Minibinder mutations against a DUF5776 domain

Target, from a DUF5776 domain-containing protein of Rummeliibacillus sp. TYF005: MNRRNAEKRLFDTPVKKSTSKDSPQVGTNTYYTTNPGKVKLLASCNLYTSVEFNDKTKSGLSYPKGTVFTVNGIKKSKNGVPRLIVSNGKFVLTANKEYVKKV

Starting minibinder, 91 residues: SPETFEEVLEKYEKLFPKAKKIIRQVLKYAKDSPEEQVELFALQMETAVETAIDEIEEDDDDLSEEEKEEKKKKLKEYAEELVELFEKEVQ

Predicted complex (target, then binder):
């Protein structure tokens, strides 16, 4: 068995470490993966206190459609989902393009 | 005599009514310390100002560029004053 052939396959076939379904799409067209600078909300959104979105990490702050945030950075959840860091690093916002758009 | 926090807040909200929900939710937010409460309010006012600036830039029907700049200037001035007054109030 040729090791060179195995290495070529690694270079030619990106590894899709995804969840169960249509998972290969995480982090490509659905989310901002680089800091967009500023975003405007396309729908009402919660802010979170960490990159892990659940009831315990909800900040209790919710912002209406049209709100503009300056994005301080981008980080990933443990499952590799990109998140936007806002409010001088204090809160975390979705990076999902259904909910935010670059302005 | 100097204006109160509520008087300045009402002027801000008349100038930009959509800010009402953004600003007032933070006034109800429970905080552990006065310093954290002021910091959160200041961050809130930054968000409200950025949102208002974006809306003013997109409102091209009835405002001249001079009127847009004056409105932005007033909003920034009220926001700074609100943070200062809020800090005094939580003392």

The site on the target comprised strand residues Lys38, Lys40, Gly66 to Thr70, Lys90 and Phe91, along with loop residues Thr49, Ser59 to Pro64, Ser87, Asn88 and Val103. The binder faced it with helix 2, the following loop and helix 3. All structures and binding changes were computed, not measured in the lab. Each variant was compared with the parent sequence, meaning the best design up to that point.

E50L changed binder Glu50 in helix 3, which formed a salt bridge with target Lys38. There was reason to expect stronger binding, and this variant became the parent sequence. Leu50 packed against target Val68, while binder Gln25, Tyr29 and Glu39 gained contacts with target Tyr63, Phe91 and Lys90, respectively. Covering the valine with a medium-sized aliphatic side chain was probably worth more than an exposed ion pair.

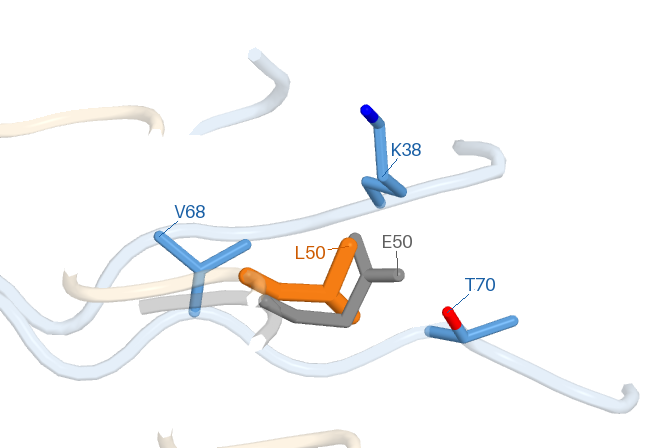
E50L near target Lys38, Val68 and Thr70, with the old side chain in gray, the new one in orange and target residues in blue. In every panel, a dashed line is a polar contact in that particular model; the text goes by what most predictions agree on, which may be fewer bonds.

K21S shortened binder Lys21 in helix 2, which had no consistent contact with the target. It yielded a looser binder in the prediction and was dropped. Ser21 only grazed target Pro64, so the contacts explained little. Serine's weaker preference for helices may have mattered.

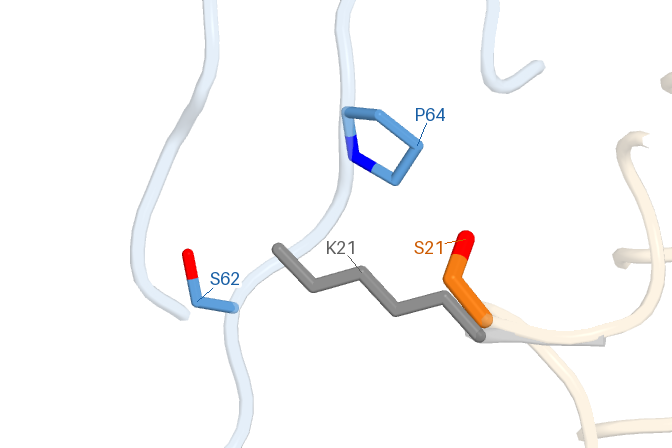
K21S with target Ser62 and Pro64.

P2M replaced Pro2, in a loop at the binder's N terminus that made no lasting target contact. Per the model, binding moved neither up nor down appreciably, and the parent sequence was retained. Met2 also stayed off the target. Binder Tyr29 traded packing on target Phe91 for a hydrogen bond to the backbone of target Ser59.

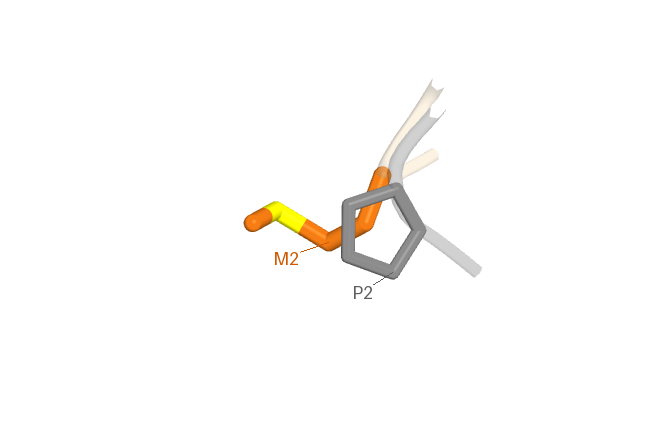
P2M, with no target residue close enough to be drawn.

E39W replaced binder Glu39 in helix 3, which lay against target Lys90 and formed a salt bridge with it. Predicted binding was greatly diminished, and the variant was discarded. Trp39 still touched the lysine but could not pair with its charge. Binder Gln25 and Gln44 both lost packing on target Tyr63, and although other contacts appeared, this suggested that the bulky ring had unsettled the fit.

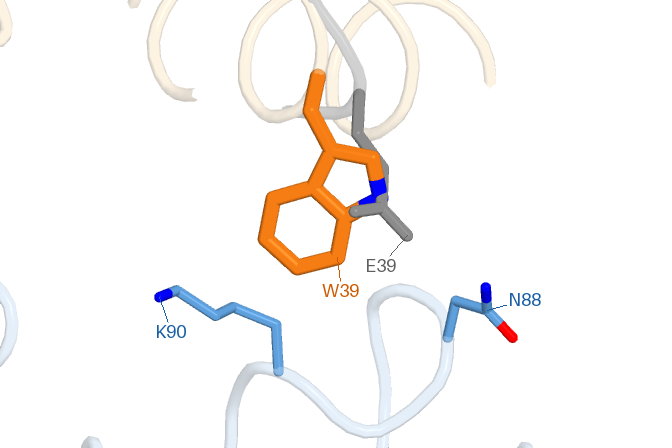
E39W with target Asn88 and Lys90.

T47A trimmed binder Thr47 in helix 3, which rested on target Phe69. It sharply weakened the computed affinity and was not kept. Ala47 still reached Phe69, but binder Gln25 lost its hold on target Leu61, Ser62 and Tyr63. Threonine's small, branched shape probably helped seat the helix in a way that a lone methyl group could not.

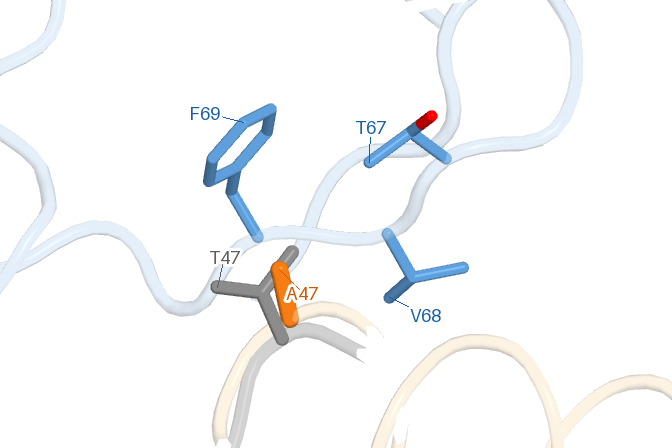
T47A with target Thr67, Val68 and Phe69.

Q25K altered binder loop residue Gln25, which packed on target Leu61 and Tyr63 and hydrogen-bonded to the backbone of target Ser62. Against the parent sequence, the variant was predicted to be weaker and was set aside. Lys25 kept the backbone bond and made further contact with Ser62, but left Leu61 and Tyr63, while binder Tyr29 came off target Phe91. Hydrogen bonding apparently did not suffice without the packing.

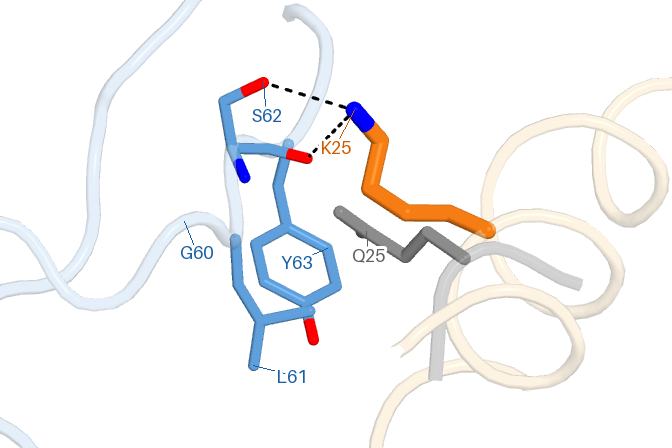
Q25K with target Gly60, Leu61, Ser62 and Tyr63.

L43I swapped binder Leu43 in helix 3, which sat against target Ser87, Asn88 and Lys90, for its isomer. Binding was expected to be weaker, so leucine stayed. Ile43 touched the same residues, but binder Gln25 and Gln44 lost packing on target Tyr63 and picked up contacts with target Ser62 and Ser87, respectively. Branching nearer the backbone may have nudged the helix out of its preferred position.

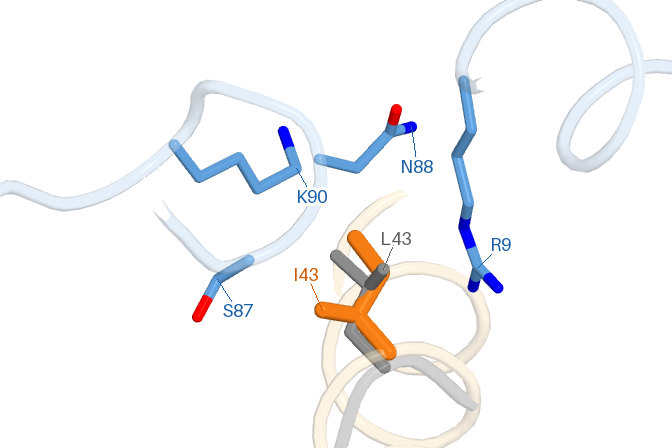
L43I with target Arg9, Ser87, Asn88 and Lys90, with the old binder laid onto the new pose.

Q25I put a hydrophobic side chain in place of binder Gln25 and its contacts with target Leu61, Ser62 and Tyr63. The modelled result was a looser binder, which was not carried forward. Ile25 retained only the packing on Tyr63, and binder Glu39 lost packing on target Lys90. Taken with Q25K, this suggested that glutamine suited the position because it could pack and hydrogen-bond at once.

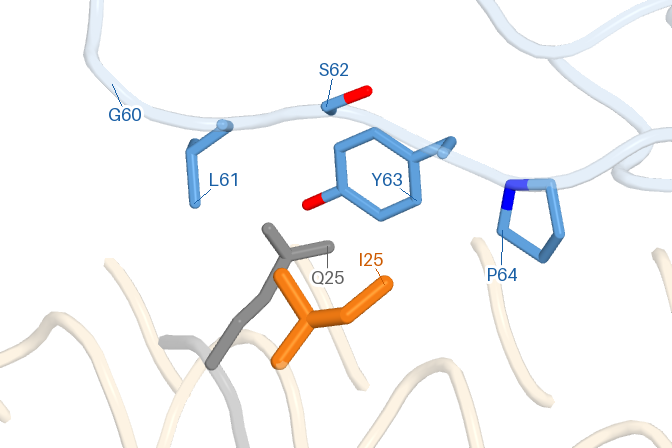
Q25I with target Gly60, Leu61, Ser62, Tyr63 and Pro64.

T47N introduced an amide at binder Thr47, the residue resting on target Phe69. Per the model, binding fell steeply, and the parent sequence stood. The complex could not be placed reliably, so there were no new contacts to interpret. Since alanine had also fared badly, the position seemed to depend on threonine's particular shape.

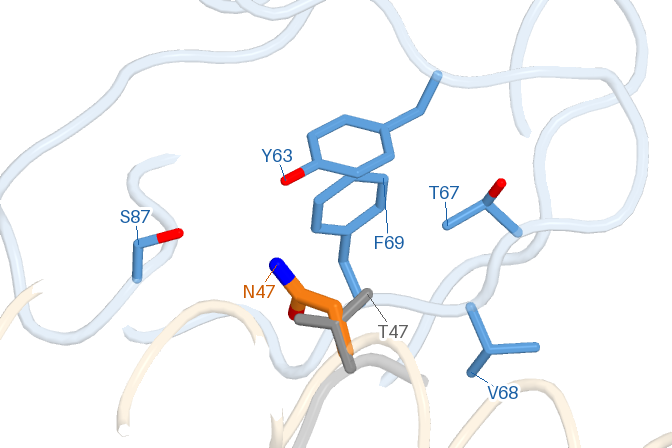
T47N with target Tyr63, Thr67, Val68, Phe69 and Ser87.

T51L replaced binder Thr51 in helix 3, which packed on target Thr67 and hydrogen-bonded to the backbone of target Val68. Computed binding was severely diminished, and the mutation was dropped. No trustworthy binding arrangement emerged. Leucine has no hydroxyl to offer the strand backbone, and it may also have been too large for such a close approach.

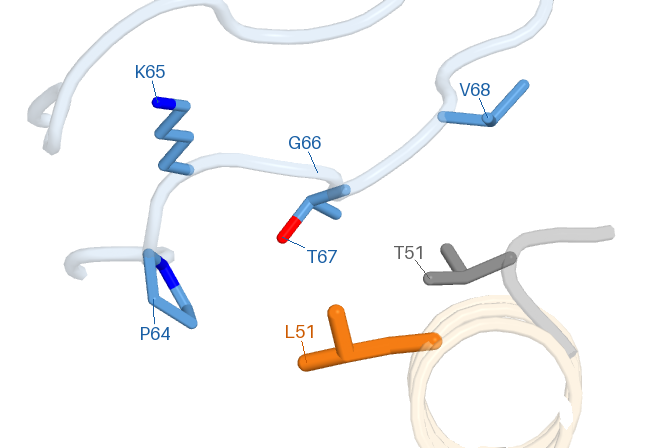
T51L with target Pro64, Lys65, Gly66, Thr67 and Val68.

E46T changed binder Glu46 in helix 3, which only brushed target Thr70. It greatly weakened the predicted affinity and was discarded. The variant's position on the target was uncertain, and the loss of so slight a contact did not explain the result. Threonine is less favorable in helices than glutamate, so the effect may have arisen within the binder.

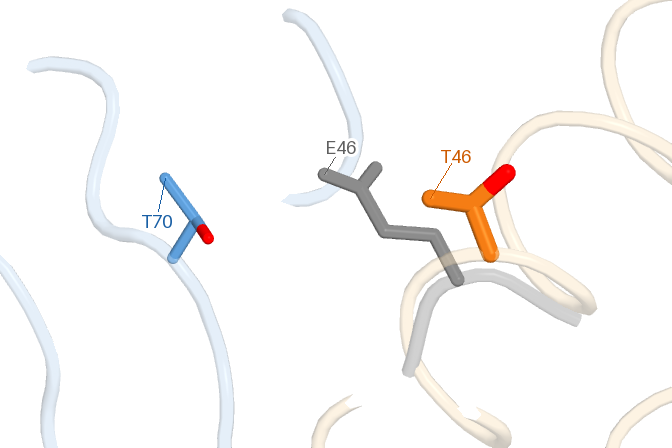
E46T with target Thr70, with the variant laid onto the earlier design's pose.

V26D placed a charge at binder loop residue Val26, which made only glancing contact with target Leu61. Compared with the parent sequence, predicted binding was stronger, and the new parent sequence carried both E50L and V26D. Asp26 likewise hardly touched Leu61. Binder Lys21 gained packing on target Pro64, while binder Tyr29 and Asp54 lost packing on target Leu61 and Lys40, respectively. These shifts gave no clear explanation, though a small acidic residue may have suited the loop's shape or the target's net positive charge.

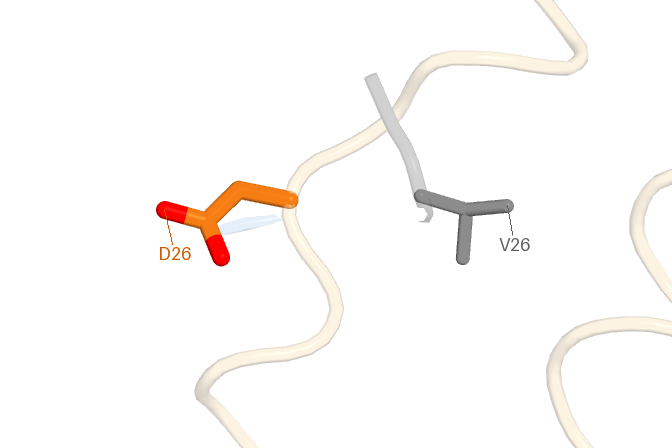
V26D, with the old binder laid onto the new pose and no target residue close enough to be drawn.

Q44L replaced binder Gln44 in helix 3, which hydrogen-bonded to target Tyr63. There was reason to expect much weaker binding, and glutamine was retained. Leu44 packed on target Leu61 instead, and binder Asp26 took up a hydrogen bond to Tyr63. Binder Gln25 lost its packing on that tyrosine, and binder Lys21 left target Pro64. The original bond probably held the target loop in an arrangement that the substitute contacts did not reproduce.

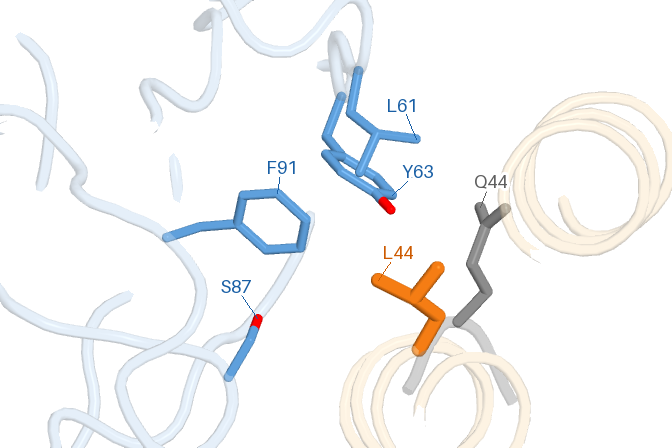
Q44L with target Leu61, Tyr63, Ser87 and Phe91.

E58L removed the charge of binder Glu58 in helix 3, which formed a salt bridge with target Lys40. It gave a looser binder in the model and was not adopted. Leu58 scarcely reached the lysine. Unlike at position 50, leucine apparently found no hydrophobic partner to make up for the lost ion pair.

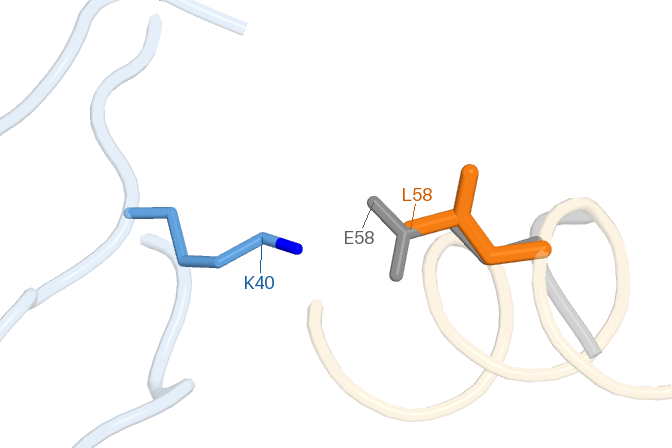
E58L with target Lys40.

L50F enlarged binder Leu50, which packed against target Val68. Modelled binding dropped a long way, so leucine remained. Phe50 kept the Val68 contact and also reached target Lys38. The added contact did not help, perhaps because the rigid ring fitted poorly in a space that suited leucine.

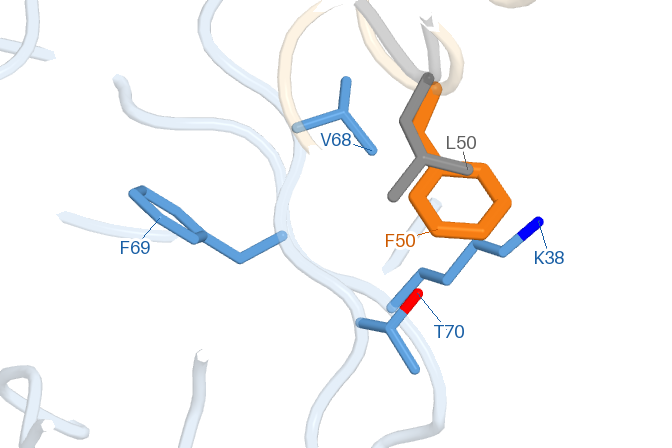
L50F with target Lys38, Val68, Phe69 and Thr70.

D26F put an aromatic ring at binder Asp26, which lay just within reach of target Leu61. Predicted binding was greatly diminished, and the parent sequence was unchanged. Phe26 made no consistent target contact, although binder Tyr29 regained packing on Leu61. The contacts again left the result unexplained, but both valine and phenylalanine had now trailed aspartate, suggesting a preference for a small polar or acidic residue.

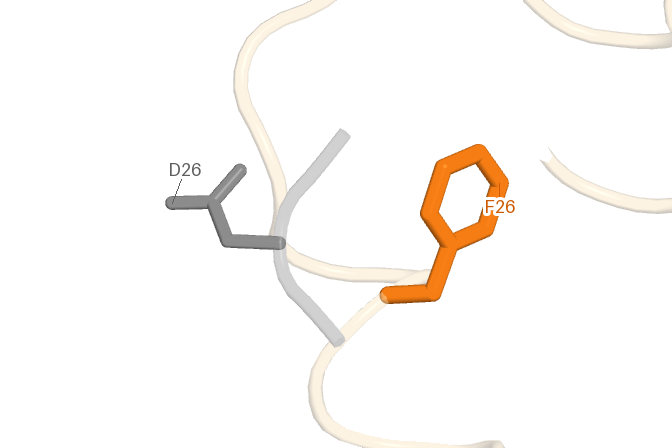
D26F, with the old binder laid onto the new pose and no target residue close enough to be drawn.

The best design overall carried E50L and V26D. It was predicted to bind more strongly than the starting design, with a confidently modelled interface.

Final sequence: SPETFEEVLEKYEKLFPKAKKIIRQDLKYAKDSPEEQVELFALQMETAVLTAIDEIEEDDDDLSEEEKEEKKKKLKEYAEELVELFEKEVQ

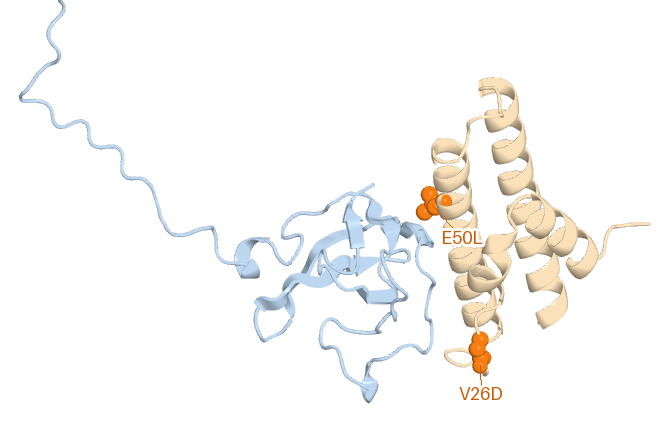
The whole final complex, with the target in pale blue, the binder in pale orange and the side chains that differ from the start as orange spheres.

The predictions favored a binder whose helix 3 fitted closely along the target strand from Thr67 to Phe69. That called for threonine at binder position 47 against Phe69, threonine at 51 to bond with the Val68 backbone, and leucine at 50 to cover the Val68 side chain. Binder Gln25 and Gln44 supplied hydrogen bonds to the target loop at Ser62 and Tyr63, and binder Leu43 suited the surface at target Ser87 and Asn88. Acidic residues were preferred at binder position 58, opposite target Lys40, at 39, near target Lys90, and for less clear reasons at 26 and 46. Binder Ile22, Tyr29, Leu40 and Asp54 also contributed contacts but were never varied.

The changes to avoid, according to the predictions, were aromatic rings at binder positions 26, 39 and 50, hydrophobic replacements for the hydrogen-bonding residues at 25, 44 and 51, and even modest changes of shape at 43 and 47. Having little direct contact with the target did not make a position safe to change, as binder positions 21 and 46 showed.